Researcher: What stands out at this site is a phenylalanine on a target helix, its aromatic ring available to a binder. The target is the reverse transcriptase zinc-binding domain from Macleaya cordata, and the binder is a minibinder of 63 residues. Here are the two sequences.
Target: MPLNNLKKRGHHIANGCYLCLDQVESPPHVLLHCTYSHEIWDEIIPRFGWCWVCPSSVLSFAQSWPSKGFSKIGKLIWQFVPAAIFWTIWIERNRRVFDNKSKDPIVLSHEVKTLIHFWVSSHYQDLKIPLHQFIFNWDTLFM
Starting binder: SIRILKQMIEMFKEKIEEMEKEVKEMKKSGSPDLKFYEENLEELKVVLKYYEKRLEKEEKKEQ

Folding the sequences together gives this model.
């Protein structure tokens, strides 16, 4: 049953997605398929001819995290991406629930890149990759 | 867009404030990670300055 039909019955749906306000909230929807979350993934997936099809479930996602064709440094960075996106999306969802504040997807994507830069730099302190490369030249990290 | 630039600036200011708090505590404790956090804080400030300059330019276009 579509979420809009449930709203027509005159009752608030407690489990509605706080990010898109259109579909039932579930872990696969919030993290992978929500239109808001999809815009985050579109900003993060590198554009140099690599194609990734978003899986339908969190389990399928965990089994299909490819990095074929990425540079050595790109493969290191890529391993942090799912956790950073999931964490940042969860924080944004909570911001909407408890603080009634929201960020545009492009702004959240910069927050994701900033978090990944911090994690990578903490784990691999000898790499010395500047934050501005993560923010302004993201795709080059994977080439 | 000016609205998005303002949100970018706010986000980086929040990150800088959080990092400044961490640096302050690390100075008190003598943490060996202090230099790493100070360097990261400076990188955040560079990106913030870039977005502040972009916002200034966009606001002048509306005048």
């Amino acid at each position: 049953m579509p979420l809009n039909n449930l709203k027509k019955r005159g009752h608030h749906i407690a489990n509605g997605c706080y990010l898109c306000l259109d579909q039932v909230e579930s872990p696969p929807h919030v993290l992978l398929h929500c239109t808001y979350s999809h815009e985050i993934w579109d900003e993060i997936i590198p554009r140099f001819g690599w194609c990734w099809v978003c899986p339908s479930s969190v389990l399928s996602f965990a089994q299909s995290w490819p990095s074929k064709g990425f540079s050595k440094i790109g493969k290191l960075i890529w391993q942090f991406v799912p956790a950073a996106i999931f964490w940042t999306i969860w924080i944004e969802r909570n911001r909407r629930v408890f603080d009634n504040k929201s960020k545009d997807p492009i702004v959240l994507s910069h927050e994701v890149k900033t978090l990944i830069h911090f994690w990578v730099s903490s784990h691999y302190q000898d790499l010395k990759i500047p934050l501005h490369q993560f923010i302004f030249n993201w795709d080059t990290l994977f080439m | 867009s000016i609205r998005i630039l303002k949100q970018m600036i706010e986000m980086f200011k929040e990150k800088i404030e959080e990092m400044e708090k961490e640096v302050k505590e690390m100075k008190k404790s003598g943490s060996p990670d202090l230099k790493f956090y100070e360097e990261n804080l400076e990188e955040l400030k560079v990106v913030l300055k870039y977005y502040e300059k972009r916002l200034e330019k966009e606001e002048k276009k509306e005048q």
Where does that phenylalanine sit in the starting interface?

Modeller: It is the target's F118, and in the starting model the binder's M19, F36, Y37 and N40 all pack against it. The binder lays two helices on the site. Its first helix runs past the target's D104, I106, V107, H110 and E111, while its second covers F118, S121, S122, L131 and F136. Everything here, structures and outcomes alike, is a prediction model's reading of the interface; nothing is measured in a lab.

Researcher: Trial 1 is M8->A/R54->Q. M8 is on the first helix, R54 near the end of the second. How does the pair fare?

Modeller: The pair is computed to be favorable, so both changes enter the working design. M8 packs on the target's I106, V107 and H110, whereas A8 makes only light contact with V107. Position 54 has no steady target contact before or after. Elsewhere, the binder's Q7 gains a hydrogen bond to the backbone of S102, and F12 and V47 now pack on I135. In exchange, M11 loses H110 and L44 loses its packing on L131. The smaller alanine may let the helix settle differently, but the trial doesn't separate the two changes.

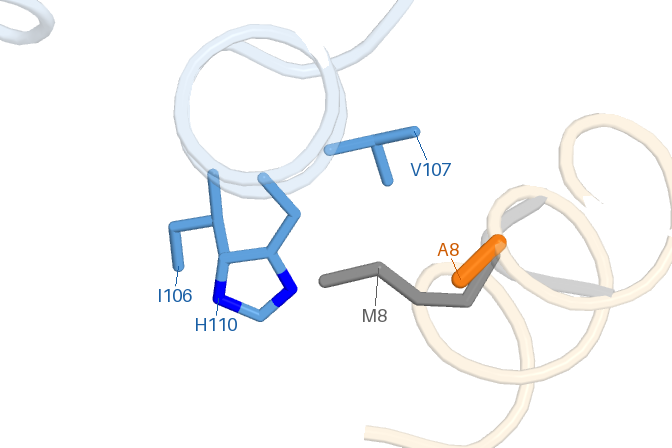
Close-up of M8->A with the target's I106, V107 and H110; the old side chain is gray, the new one orange and the target's residues blue. These views use one predicted model apiece and draw its polar contacts as dashes; the text goes by what most predictions agree on, which may be fewer bonds.

Researcher: Trial 2 is K15->D/E39->M, with one change on each helix. What do those residues do beforehand, and what follows?

Modeller: Together they are computed to be strongly unfavorable, and the working design stays as it is. Before the changes, K15 packs on the target's E111 and forms a salt bridge with it, and E39 forms another with K128. The model doesn't settle on a reliable placement for the variant, so there are no new contacts to interpret. A likely factor is charge: D15 would bring a negative side chain towards the negative E111, and M39 cannot pair with K128. How much each change contributes is unknown.

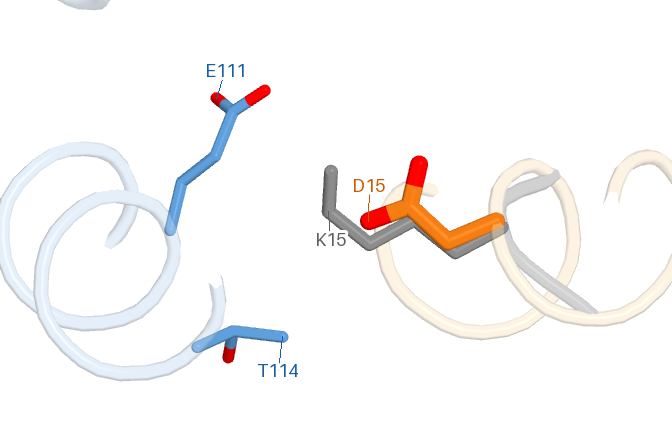
Close-up of K15->D, with the variant laid onto the earlier design's pose, beside the target's E111 and T114.

Researcher: Trial 3 is L44->W, in the middle of the second helix. Does the larger aromatic side chain find a place?

Modeller: Not at this site: the change is computed to be unfavorable and isn't kept. L44 grazes the target's T114 and L131 in the working design. With tryptophan, the whole binder is modelled in a different pose, where W44 packs on P27 and W90 instead. The side chain's bulk may be hard to accommodate in the original arrangement.

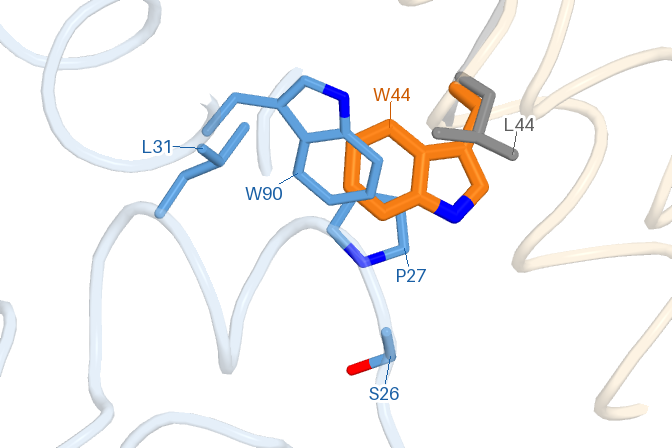
Close-up of L44->W, with the old binder laid onto the new pose, and the target's S26, P27, L31 and W90.

Researcher: Trial 4 is F36->Y/N40->D. Both residues are on the second helix, near F118. What becomes of that contact?

Modeller: It can't be followed, because the variant has no dependable placement. The pair is computed to be strongly unfavorable, so F36 and N40 remain. F36 packs on the target's F118, S121 and S122, and N40 also packs on F118. The replacements add a hydroxyl and a negative charge close to an aromatic ring, which may suit it poorly. The trial can't say which change matters more.

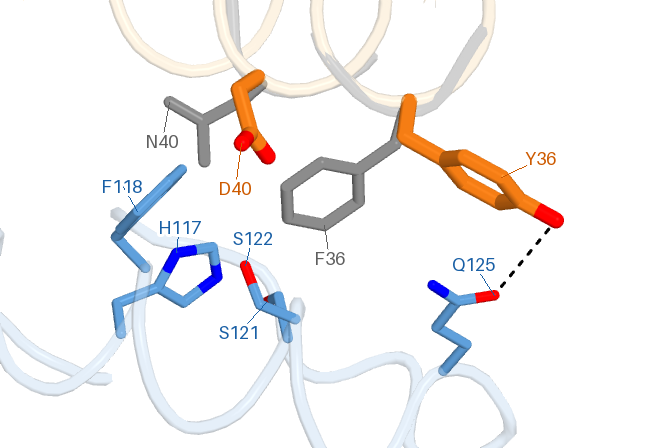
Close-up of F36->Y/N40->D with the target's H117, F118, S121, S122 and Q125.

Researcher: Trial 5 is Y50->V, further along the second helix. What does the tyrosine hold, and can valine replace it?

Modeller: Y50 packs on the target's F136, and replacing it with valine is computed to be unfavorable. The working design keeps its tyrosine. The variant is placed elsewhere on the target, with V50 against A62 and Q63. The contacts show that the binder moves, but not why this change should move it.

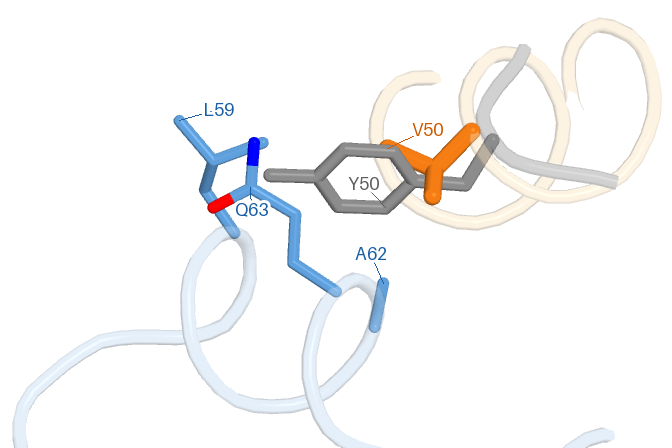
Close-up of Y50->V, with the old binder laid onto the new pose, and the target's L59, A62 and Q63.

Researcher: Trial 6 returns to position 36 with F36->L alone. Does losing the aromatic ring matter beside F118?

Modeller: The change is computed to be favorable, and L36 joins the working design. F36 packs on the target's F118, S121 and S122; L36 keeps the two serines but gives up F118. Nearby, the binder's N40 gains a hydrogen bond to S121. Leucine is smaller yet still nonpolar, so it may leave N40 more room while preserving some packing.

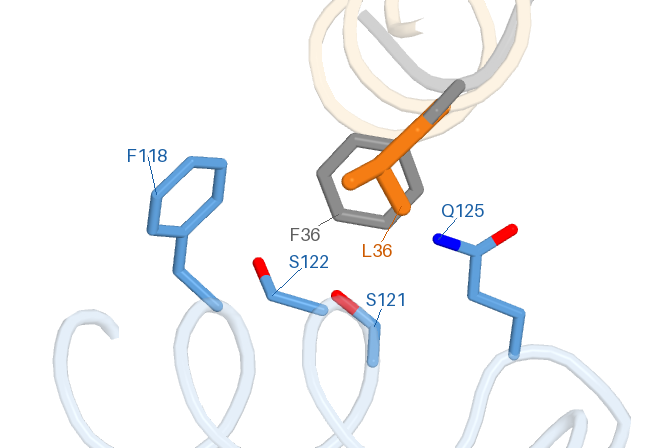
Close-up of F36->L with the target's F118, S121, S122 and Q125.

Researcher: Trial 7 is K15->F, on the first helix. What if the lysine facing E111 becomes a large nonpolar residue?

Modeller: That is computed to be strongly unfavorable, and K15 stays. The lysine both packs on the target's E111 and makes a salt bridge with it. Phenylalanine has no charge to offer that glutamate, which probably counts against it. The variant's own contacts can't be read, since its predicted placement is too uncertain.

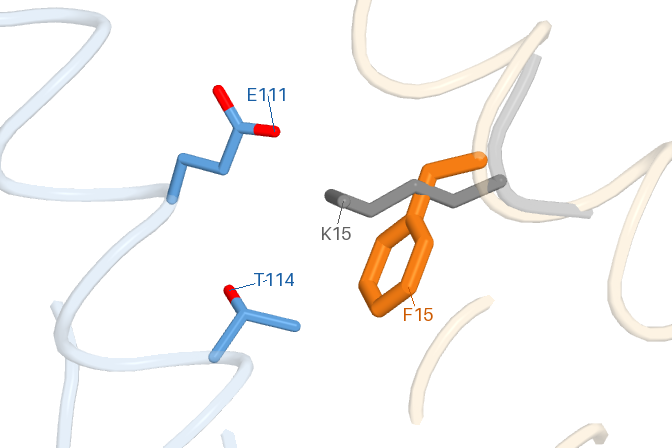
Close-up of K15->F, with the variant laid onto the earlier design's pose, beside the target's E111 and T114.

Researcher: Trial 8 is Y50->E. This puts a negative charge where the tyrosine packs on F136. What is the result?

Modeller: A favorable one, by computation, and E50 is carried forward. E50 still packs on the target's F136 and adds contact with H132, while the binder's V47 loses its own contact with H132. Glutamate's polar, charged end may be a comfortable neighbor for the histidine.

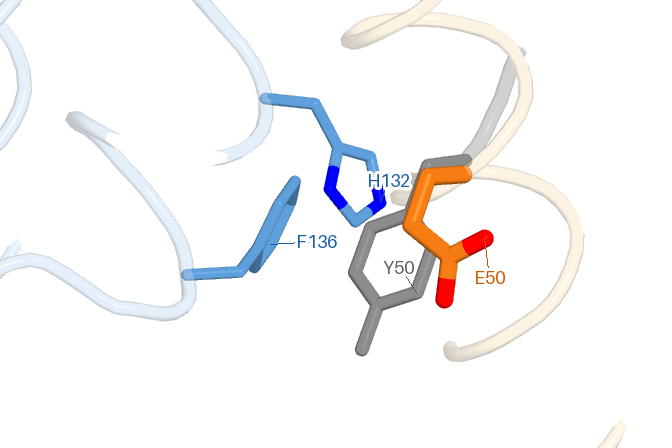
Close-up of Y50->E with the target's H132 and F136.

Researcher: Trial 9 is Y51->F, next door on the second helix. The aromatic ring remains and only the hydroxyl goes. Is that a small matter?

Modeller: It isn't small in the predictions: the change is computed to be strongly unfavorable, and Y51 stays. The tyrosine hydrogen-bonds to the target's H110 and packs on H110, I135 and F136. Phenylalanine can pack, but its side chain can't form a hydrogen bond of that kind, and this is a plausible reason for the drop. No trustworthy placement emerges for the variant.

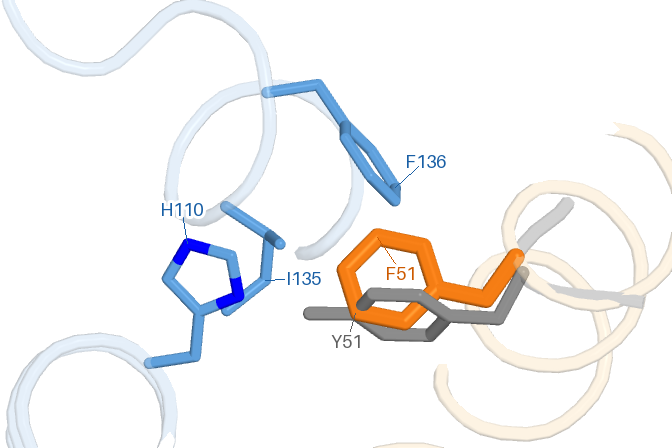
Close-up of Y51->F, with the variant laid onto the earlier design's pose, beside the target's H110, I135 and F136.

Researcher: Trial 10 is K15->F/Y51->F, which joins two changes already seen singly. Do they offset each other?

Modeller: There is no sign of it. The combination is computed to be strongly unfavorable, as each change is alone, and the working design is unchanged. It puts at risk both the salt bridge from K15 to the target's E111 and the hydrogen bond from Y51 to H110. Losing two polar partners at once probably explains the result, though the model again gives no firm pose to check.

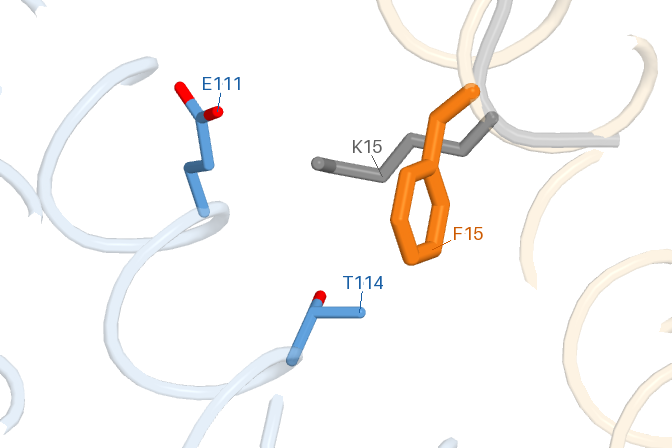
Close-up of K15->F, with the variant laid onto the earlier design's pose, beside the target's E111 and T114.

Researcher: Trial 11 is A8->R, at the position that begins as methionine. Can a long, positive side chain use the space?

Modeller: Arginine is computed to be strongly unfavorable here, so A8 remains. The alanine makes only slight contact with the target's V107, in a stretch that also includes I106. A charged group beside those nonpolar side chains may be poorly matched. Where R8 would go is unclear, as the predicted pose is unreliable.

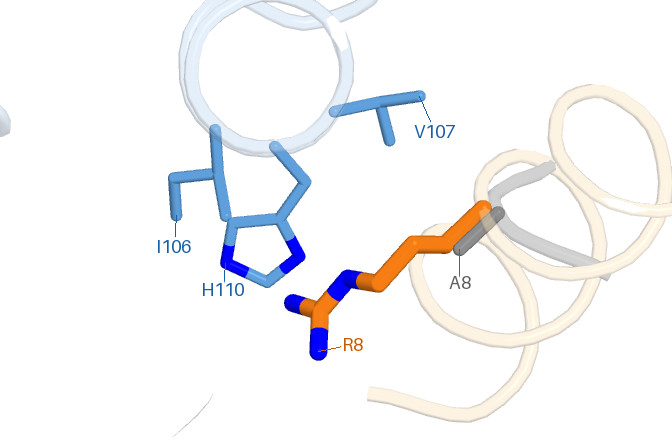
Close-up of A8->R, with the variant laid onto the earlier design's pose, beside the target's I106, V107 and H110.

Researcher: Trial 12 is M26->L/Y51->F. M26 lies towards the end of the first helix. Does its change alter the picture for Y51?

Modeller: The pair is computed to be strongly unfavorable, and neither change is kept. M26 has no steady contact with the target, while Y51 has its hydrogen bond to H110 and its packing on H110, I135 and F136. Since Y51->F has the same outcome alone, loss of the hydroxyl could account for this result too. The effect of M26->L remains hidden, and the variant's pose is not well defined.

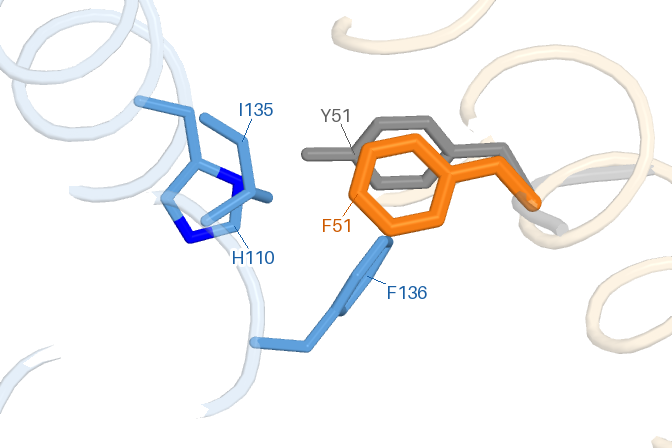
Close-up of Y51->F, with the variant laid onto the earlier design's pose, beside the target's H110, I135 and F136.

Researcher: Trial 13 is E43->V, in the middle of the second helix. What does the glutamate do there?

Modeller: Its side chain hydrogen-bonds to the backbone of the target's L131, and it also packs on that residue. Changing it to valine is computed to be strongly unfavorable, so E43 stays. Valine's nonpolar side chain can't make that hydrogen bond, a likely part of the cost. The model offers no settled arrangement for V43.

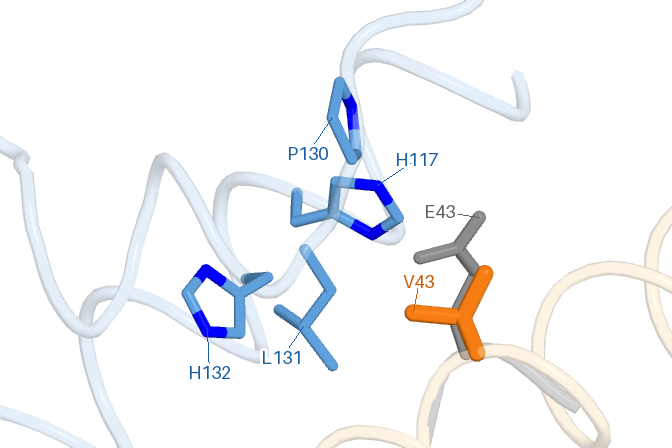
Close-up of E43->V, with the variant laid onto the earlier design's pose, beside the target's H117, P130, L131 and H132.

Researcher: Trial 14 is Y37->N, which removes one of the aromatic residues against F118. Is it missed?

Modeller: Hardly, it seems: the change is computed to be neutral, and the working design keeps Y37. N37 has no steady contact with the target, but the binder's L44 now packs on F118. N40, meanwhile, loses its hydrogen bond to S121. The new nonpolar contact may roughly balance what is lost.

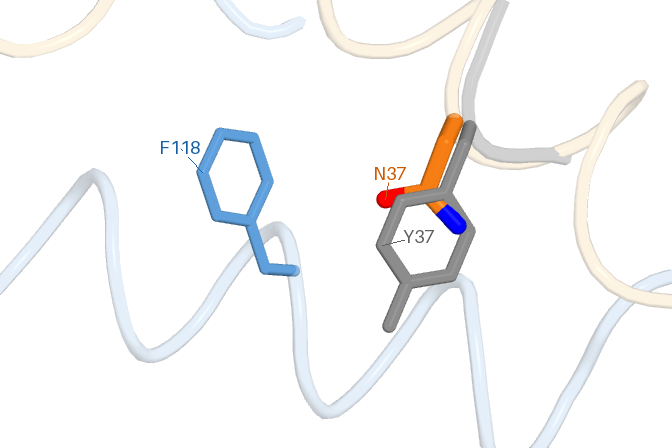
Close-up of Y37->N with the target's F118.

Researcher: Trial 15 is Y51->W. This keeps an aromatic side chain at 51 but makes it larger. Does it serve?

Modeller: Tryptophan is computed to be strongly unfavorable, and Y51 stays again. The tyrosine's hydrogen bond to the target's H110 sits amid packing on H110, I135 and F136. A bulkier ring system may not fit that setting, though without a confident placement this can't be confirmed.

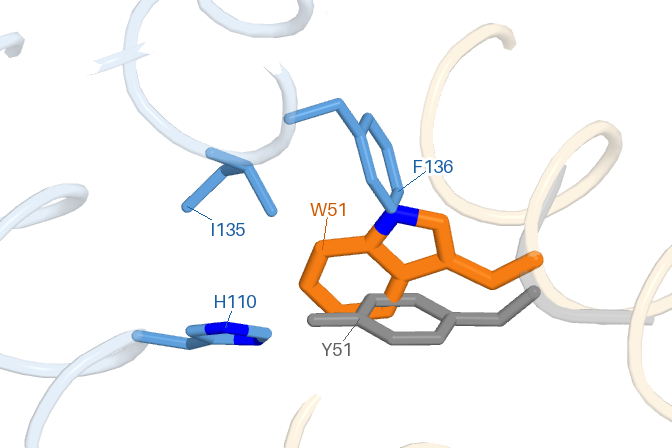
Close-up of Y51->W, with the variant laid onto the earlier design's pose, beside the target's H110, I135 and F136.

Researcher: Trial 16 is Y51->H, a smaller aromatic side chain that can still hydrogen-bond. Is that enough?

Modeller: Enough to hold level: the change is computed to be neutral, so it isn't adopted. H51 keeps the hydrogen bond to the target's H110 and packs on H110 and F136, but loses I135. Elsewhere, the binder's F12 gains contact with H110 and V47 with H132. Keeping the hydrogen bond probably helps histidine match tyrosine here.

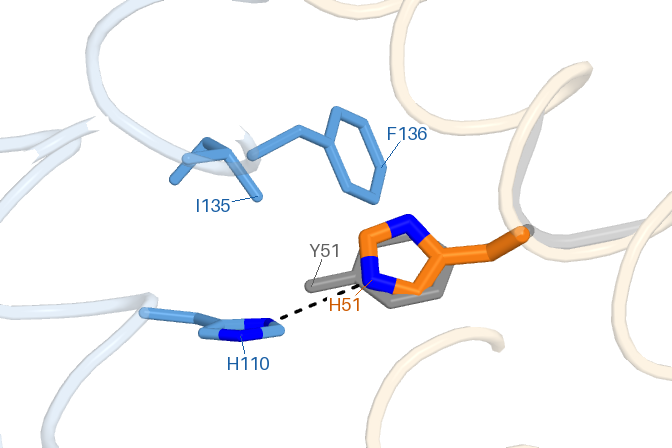
Close-up of Y51->H with the target's H110, I135 and F136.

Researcher: Which design stands at the end, and how does it compare with the start?

Modeller: The best is the working design after trial 8, carrying M8->A, R54->Q, F36->L and Y50->E. It is computed to be strongly favorable relative to the start, and its interface is predicted with confidence.
Final binder: SIRILKQAIEMFKEKIEEMEKEVKEMKKSGSPDLKLYEENLEELKVVLKEYEKQLEKEEKKEQ

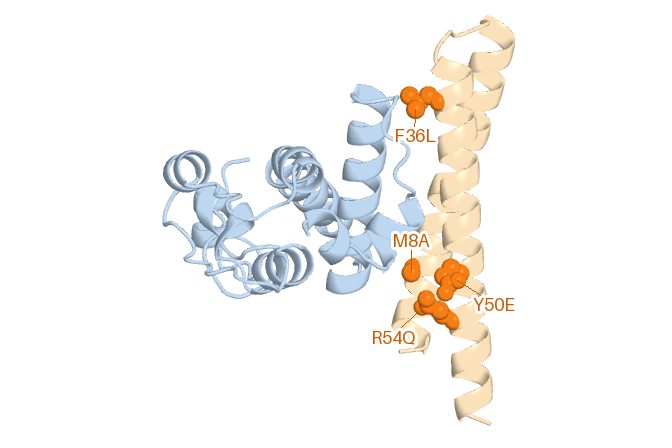
The whole final complex, with the target pale blue, the binder pale orange and the side chains that differ from the start shown as orange spheres.

Researcher: What, then, does this target want from a binder?

Modeller: The predictions favor polar anchors set among nonpolar packing. At 51, they favor an aromatic residue that keeps the hydrogen bond to the target's H110: tyrosine or histidine serves, while phenylalanine and tryptophan don't. At 43, glutamate's hydrogen bond to the backbone of L131 looks worth keeping over valine. At 15, a positive lysine suits E111, and phenylalanine is disfavored; aspartate also fares badly, but only alongside a change at 39. E39 pairs with K128, though its own importance isn't isolated.

Around F118, S121 and S122, leucine at 36 is favored over phenylalanine, with N40 close by. Tyrosine at 36 and aspartate at 40 are best avoided together, since neither is tested alone. Y37 appears replaceable by asparagine. At 44, leucine is preferred to tryptophan, which goes with a shifted pose. At 50, glutamate near H132 and F136 is favored over tyrosine, and valine is disfavored.

At 8, small alanine sits in a favorable design and arginine is to be avoided, but alanine's own benefit can't be separated from R54->Q. I4, M11, F12, M19 and V47 supply further nonpolar packing, and Q7 hydrogen-bonds to the backbone of S102 and D104. Those six are never varied, so their contacts suggest a role without proving one.